Side-chain choices for a nanobody against bacterial ketosteroid isomerase

The chemical problem at this site on bacterial ketosteroid isomerase was how to satisfy two kinds of surface at once. A glycine-rich loop offered exposed backbone for hydrogen bonding, while the neighbouring strands presented branched, hydrophobic side chains with charged groups nearby. All structures and binding outcomes here are predictions, with no experimental measurements behind them.

Target sequence: MTNLEKSTTLLKQAYAAFNARDMEGALSTMHADVEWPNGMEGGTVHGHEGVREYWTRQWGMINPHVGPVSFELDSSGSVVVGVHQVVRDLSGKILLDRMVQHVYSVKEGLIQSMTIRD

Starting nanobody (VHH): EVQLVESGGGVVQPGGSLRLSCAASGFTVSKYGMSWVRQAPGKGPEWVSRITAQYGLKYYADSVKGRFTISRDNSKNTLYLQMNSLRPEDTALYYCARWDFKKGSFESSSQGTLVTVSS

Co-folded model of the target and the binder:
Amino acid sequence: MTNLEKSTTLLKQAYAAFNARDMEGALSTMHADVEWPNGMEGGTVHGHEGVREYWTRQWGMINPHVGPVSFELDSSGSVVVGVHQVVRDLSGKILLDRMVQHVYSVKEGLIQSMTIRD
Amino acid sequence: EVQLVESGGGVVQPGGSLRLSCAASGFTVSKYGMSWVRQAPGKGPEWVSRITAQYGLKYYADSVKGRFTISRDNSKNTLYLQMNSLRPEDTALYYCARWDFKKGSFESSSQGTLVTVSS
């Protein structure tokens, strides 16, 4: 498998786990010291506990769905994922429906960091 | 240096409209949670509206829901509050605030802009 193919498999697993609200399944795709963006308040959260706290709070406020539609390597070796993002409130009303890019650093088969690129 | 500068306040009649602006410098407005807060004479601060960081989700206090709209223009690095159907109880000093990650709260260092709603 190419490095892109291995990273794509990993990232698809991460998105599927997130969408299923499978917290531990999603965290298992990440390094223990992962850097993850807080799209609600801004900035980054750190490590599995930081992500767990942030996602638990997020899922109590909104119902996001993130659908990957494309995967590419950039010149730095980061994986750029085209994402269809749909965010509903807890009653099901659509709050956001857009395309964004997620840019991942994948090291030793695990997610090291992600940033949101509009 | 982080700066927030409000403008657009003034005197309007009940039922009127105003648009407040909050010009930001020293940071990118879309990368932080931002909010509008107001303080009526002799009263404590009251949260009015909030927009989340890159997600851009919008929330409103019950007292303004349906009448006020928060928005931002990332090309101008500016946050807005459109205020419609204004009432005398909306009279207050209005200021914007930015999420402070270390304090876990919205913070402002600005003077605000005064809105007076009277006949």

Numbering runs sequentially along each chain and follows no antibody scheme. In the starting model, the binder's backbone hydrogen-bonded to that of the target loop: binder G33 to target E41, binder A53 to target M40, and binder Q54 and Y55 to target G39. Binder Y55 and L57 covered nearby hydrophobic surface, while binder W99 and F101 lay along the loop. Every substitution below was in the binder, and each mutant was built on and compared with the baseline, meaning the best design up to that point.

1. F101T replaced a phenylalanine that rested against target G42 and G43. Applied to this binder, it was predicted to be beneficial for binding, and the mutant became the baseline. T101 only grazed target G42, but binder A53 gained contact with target G39. Removing the bulky ring may have let the binder settle more closely onto the loop.

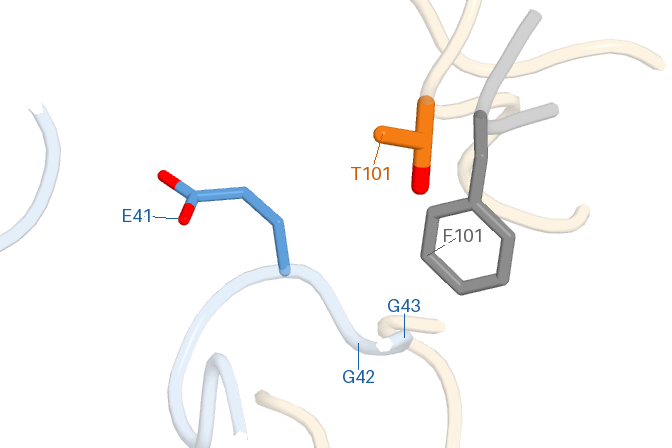
F101T beside target E41, G42 and G43, with the old side chain in gray, the new one in orange and target residues in blue. These views use one predicted model apiece and draw its polar contacts as dashes; a bond that most other predictions lack is treated as absent in the text.

2. T52L+A53S+Y55S altered the segment facing the target loop. T52 had touched target M40, A53 had bonded to the backbone of target G39 and M40, and Y55 had contacted target G39, M40, I62 and I116 while hydrogen-bonding to Q58. Taken together, the substitutions appeared to strongly disfavor predicted binding and were dropped. The mutant could not be placed reliably. Losing the tyrosine ring was a plausible cause, though inseparable from the other changes.

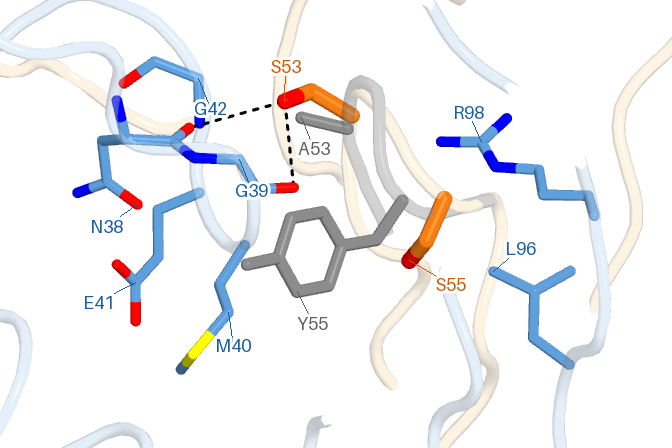
Y55S and A53S near target N38 through G42, L96 and R98.

3. A53S+Y55W+T101N changed the alanine lying against target G39 and E41, the tyrosine bonded to target Q58, and the threonine skimming target G42. The combination weakened modelled binding, so the baseline stood. No dependable binding geometry emerged. Tryptophan might have been too large or serine too polar, but neither was tested alone.

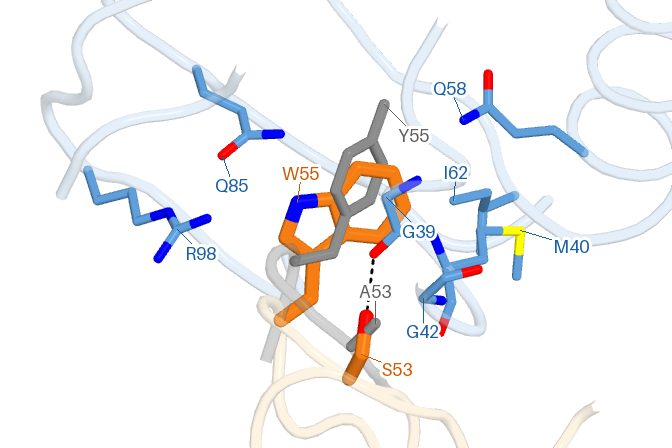
Y55W and A53S with target G39, M40, Q58, I62 and R98.

4. Q54L replaced a glutamine that touched target I116 and used its backbone to hydrogen-bond with target G39 and R98. In the calculations, it appeared to compromise binding and was not kept. Leucine preserved those interactions, but binder A53 lost its backbone bond and contact with target G39. The branched side chain may have nudged the adjoining backbone away.

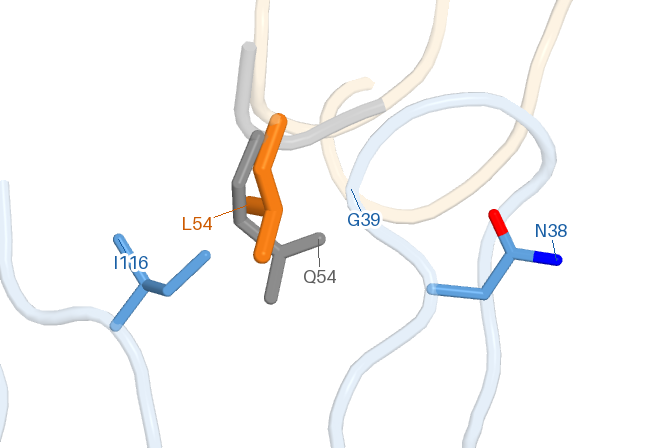
Q54L next to target N38, G39 and I116.

5. T52Q lengthened the side chain resting on target M40. Checked in silico, it looked like a downgrade, and threonine stayed. Q52 still reached target M40, but binder L57 no longer did, and binder A53 lost its bond and contact with target G39. A long side chain ending in a polar amide probably suited the methionine's surroundings poorly.

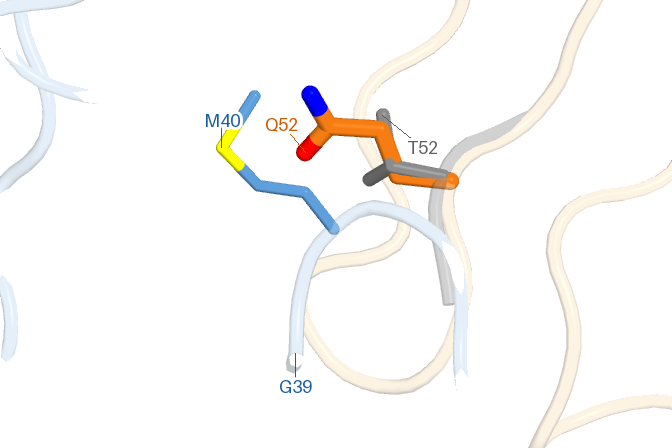
T52Q alongside target G39 and M40.

6. K31Y+Y32N+Y55A changed two residues that only brushed the target around G42 and G43, and truncated the tyrosine contacting target M40, Q58 and I62. On this binder, the set was predicted to be highly detrimental to binding and was discarded. Its position on the target was uncertain. Y55 had the most contact to lose, although the other substitutions could also have contributed.

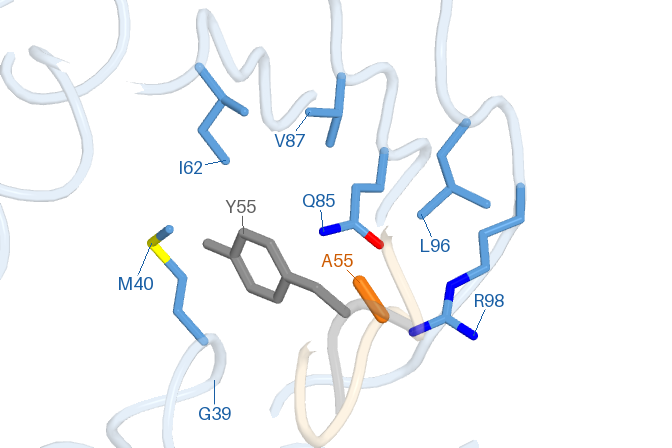
Y55A amid target G39, M40, I62, V87 and L96.

7. L57I moved the branch point of a side chain that touched target M40, I62, V87, L95 and L96. Taken on its own, it appeared to favor binding in the model, and it joined F101T in the baseline. I57 retained target V87, L95 and L96 on the strands while giving up M40 and I62. The shorter contact list did not explain the gain; isoleucine may have fitted the strands better or restrained the binder's backbone.

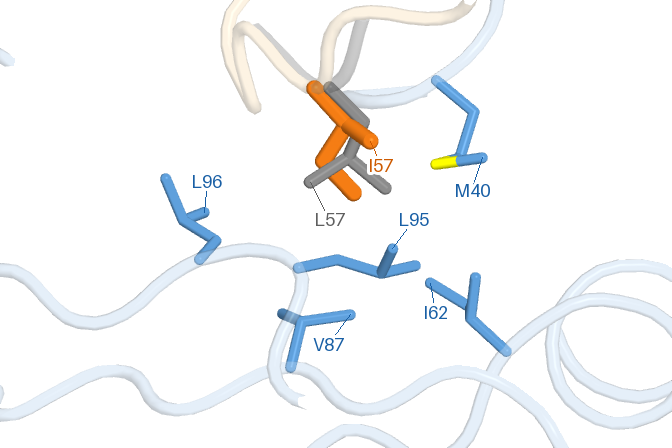
L57I among target M40, I62, V87, L95 and L96.

8. Q54Y replaced a glutamine that, in this baseline, both touched target I116 and hydrogen-bonded to its backbone. The substitution greatly weakened predicted binding and was rejected. The resulting complex was too uncertain for its contacts to be read. A rigid aromatic ring probably could not reproduce the reach and bonding geometry of the amide.

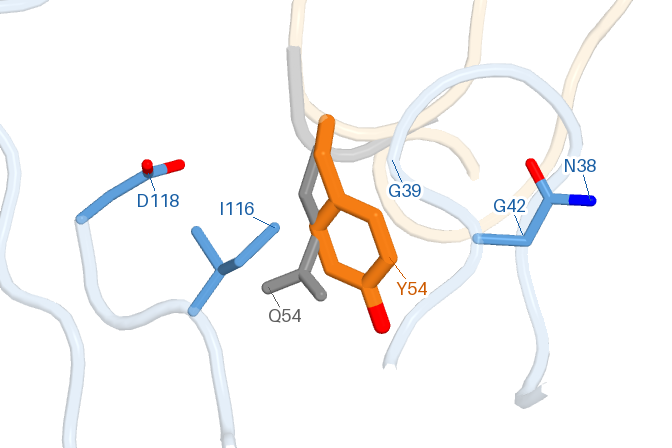
Q54Y with target N38, G39, G42, I116 and D118.

9. S30G+I57L+Y59V restored leucine where I57 met target V87, L95 and L96. S30 had made no consistent contact, and Y59 had only skimmed target M40, I62 and L95. As computed, the mutant appeared to compromise binding severely, and the baseline held. It had no well-defined placement. Leucine had been compatible with a defined complex earlier, so the reversion alone seemed unlikely to explain the whole loss.

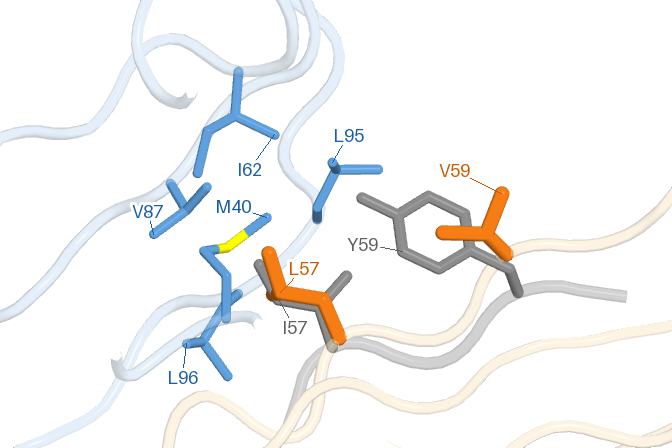
I57L and Y59V near target M40, I62, V87, L95 and L96.

10. Y32R+G33D+Y55M replaced a tyrosine lying on target G42, the glycine bonded to the backbone of target E41, and the tyrosine spanning target M40, Q58 and I62. Evaluated in silico, it looked like a major downgrade and was set aside. No trustworthy arrangement was found. Aspartate might have repelled target E41, and methionine lacked tyrosine's ring and hydroxyl, but neither effect was isolated.

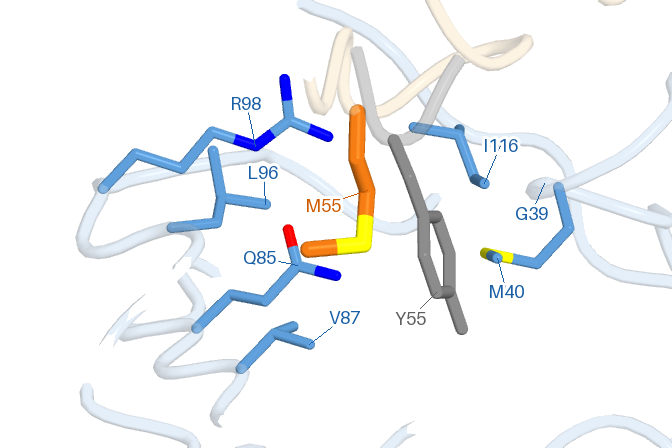
Y55M laid onto the earlier design's pose, near target G39, M40, V87, L96 and I116.

11. Y55R changed only the tyrosine that contacted target G39, M40, I62 and I116 and hydrogen-bonded to Q58. Applied to the baseline, it was predicted to be very detrimental to binding, so Y55 remained. The model gave no reliable orientation. Arginine would presumably have brought a positive charge into largely hydrophobic surroundings near target R98, while also sacrificing the aromatic surface.

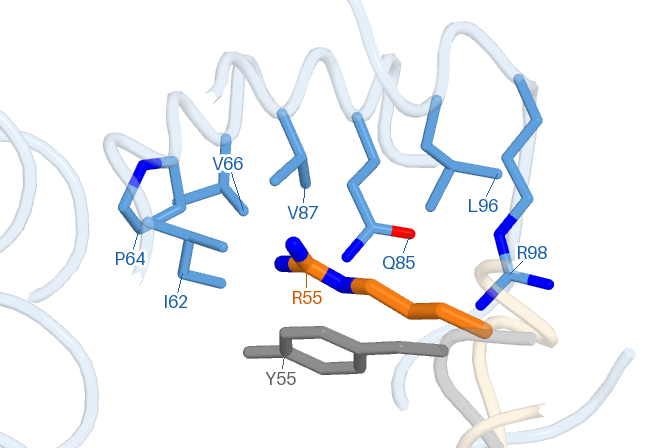
Y55R laid onto the earlier design's pose, with target I62, Q85, V87, L96 and R98.

12. A53R enlarged an alanine that sat against target G39 and E41 and bonded to the backbone of target G39 and M40. By itself, it appeared to strongly disfavor computed binding and was dropped. Its contacts could not be assigned with confidence. Although an acidic target residue was close, the tight approach of the two backbones probably left no room for arginine.

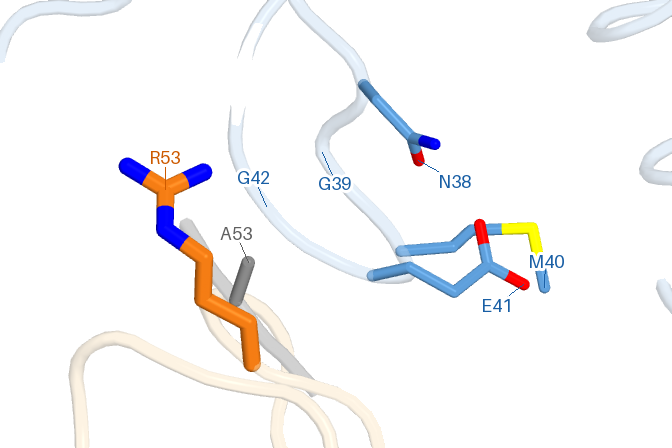
A53R beside target N38, G39, M40, E41 and G42.

13. T52Y put an aromatic ring in place of the threonine touching target M40. It sharply weakened predicted binding and was not retained. Y52 reached target M40, E41 and M61, and binder Y55 picked up target L96. However, binder A53 lost its hydrogen bond to target G39, and binder Q54 lost those to target R98 and I116. The ring seemed to gain surface contact by displacing its hydrogen-bonded neighbours.

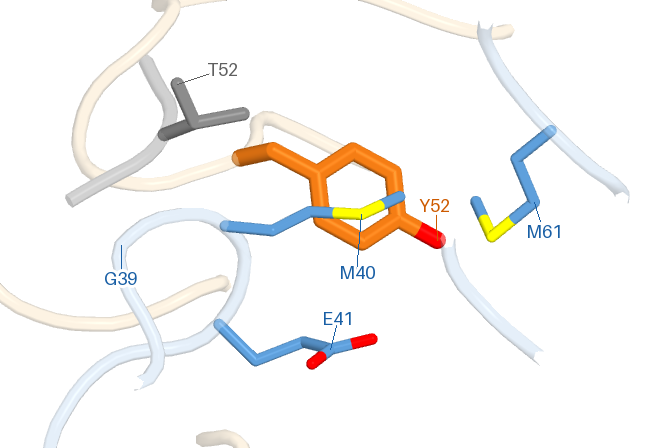
T52Y with target G39, M40, E41 and M61.

14. T52M gave that same neighbour of target M40 a flexible, nonpolar side chain. According to the calculations, it appeared roughly neutral for binding, and the baseline kept threonine. M52 touched target M40 and I62, while binder A53 lost its backbone bond to target G39. The added hydrophobic contact may have offset that loss, with methionine avoiding both glutamine's polarity and tyrosine's rigid bulk.

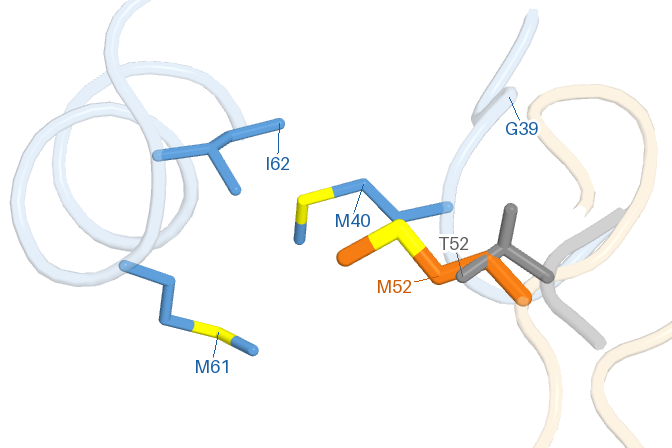
T52M near target G39, M40, M61 and I62.

15. G33H+T52I+Y55F altered the glycine bonded to target E41 and the threonine on target M40, and removed the hydroxyl from the tyrosine bonded to target Q58. Checked computationally, it looked like a large downgrade and was abandoned. The binding geometry was unresolved. Keeping a ring at binder position 55 was not sufficient here, but the missing hydroxyl could not be separated from possible crowding at 33 or 52.

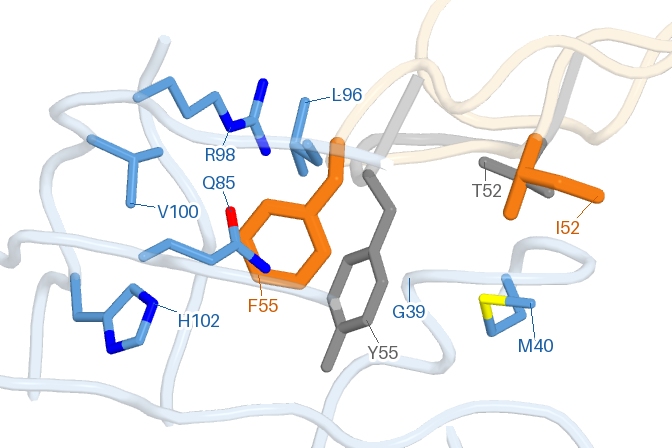
Y55F and T52I laid onto the earlier design's pose, near target G39, M40, Q85, L96 and R98.

16. Q54K exchanged the amide that hydrogen-bonded to the backbone of target I116 for a charged amine. In this binder, it was predicted to be strongly detrimental to binding, and glutamine stayed. K54 kept the backbone-mediated bonds to target G39 and R98 and still touched I116, but no longer bonded to it. Binder Y32 also lost contact with target G42. The position apparently preferred a neutral amide, and a positive charge near target R98 may have added a penalty.

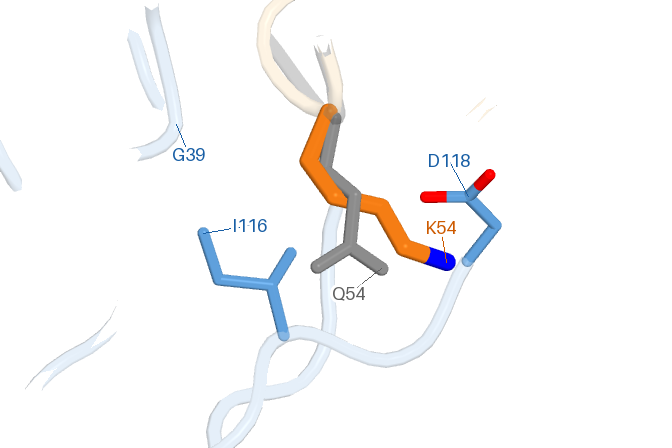
Q54K alongside target G39, I116 and D118.

17. G33K+T52Q+Q54H changed residues that engaged target E41, M40 and I116, respectively. Taken as a set, they appeared to heavily disfavor modelled binding and were discarded. K33 formed a salt bridge with target E41, Q52 still touched target M40, and H54 lay against target G39 and I116. Yet the hydrogen bond to target I116 disappeared, as did the one between binder A53 and target G39. The new salt bridge evidently did not compensate for the combined costs, and T52Q had already fared worse alone.

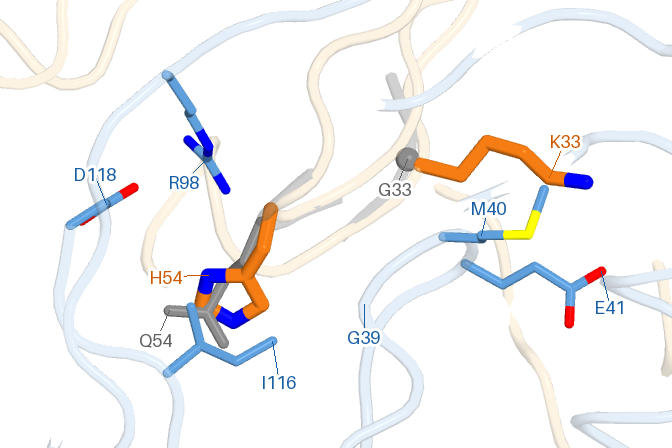
Q54H and G33K with target G39, M40, E41, R98, I116 and D118.

18. G33A+K103R+G104K added a methyl group to the glycine bonded to target E41 and changed two residues without persistent target contacts. The combination strengthened predicted binding and became the baseline. A33 kept the backbone bond and also rested against target E41, while R103 and K104 made no lasting contact. The methyl may have filled a small gap, but indirect effects from 103 and 104 remained possible, so the gain belonged to the set.

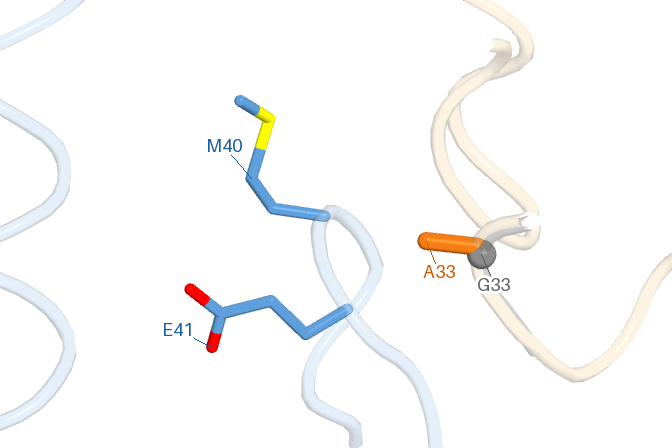
G33A next to target M40 and E41.

19. T52V+Q54M+I57F replaced the threonine on target M40, the glutamine bonded to target I116, and the isoleucine now touching target V87 and L95. In the model, the mutant appeared to compromise binding badly and was not adopted. V52 kept target M40, M54 touched target G39 and I116, and F57 spread over target M40, I62, V87, L95 and L96. The bond to target I116 was lost, along with that from binder A53 to target G39. Broader hydrophobic coverage seemed a poor trade, though no single substitution could be blamed.

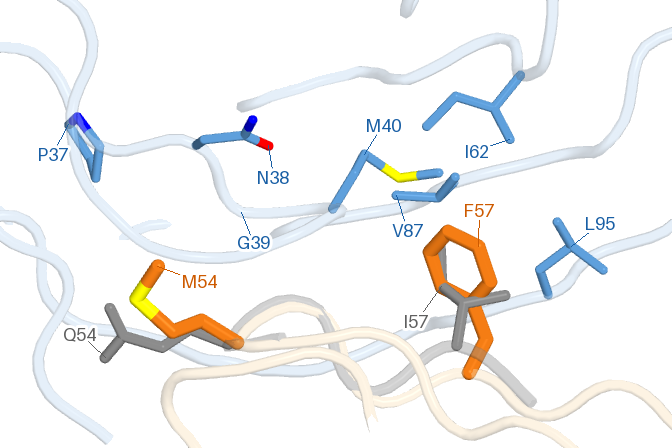
Q54M and I57F among target G39, M40, I62, V87 and L95.

The best design overall was mutant 18, which carried G33A+L57I+F101T+K103R+G104K relative to the start. It was predicted to bind far better than the starting nanobody, and its interface was modelled with confidence.

Final sequence: EVQLVESGGGVVQPGGSLRLSCAASGFTVSKYAMSWVRQAPGKGPEWVSRITAQYGIKYYADSVKGRFTISRDNSKNTLYLQMNSLRPEDTALYYCARWDTKRKSFESSSQGTLVTVSS

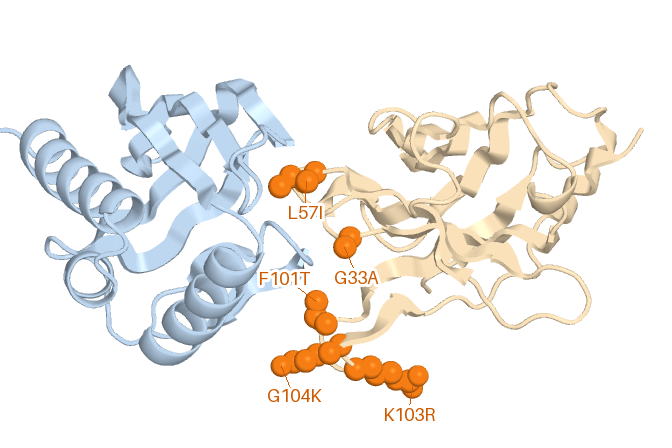
The whole final complex, with the target in pale blue, the binder in pale orange and side chains that differ from the start as orange spheres.

For this target, the predictions favored a binder whose backbone at positions 33 and 53 to 55 could hydrogen-bond to the target loop from G39 to E41. Small residues suited the closest approaches, with alanine at both 33 and 53 in the best design. Binder position 54 favored glutamine, which could bond to the backbone of target I116; leucine, tyrosine and lysine each fared worse alone. Position 55 favored tyrosine, covering target M40 and I62 and bonding to Q58. Every mutant lacking it ranked lower, although only arginine was tested in isolation.

Around that core, the predictions favored threonine or methionine at binder position 52 against target M40, isoleucine at 57 against target V87 and L95, and threonine over phenylalanine at 101. Binder Y32 and W99 supplied flanking contacts with target G42 and E41, but neither was varied alone. The things to avoid were bulky or charged replacements where the backbones met, and extra contact gained at the expense of the hydrogen bonds around binder Q54.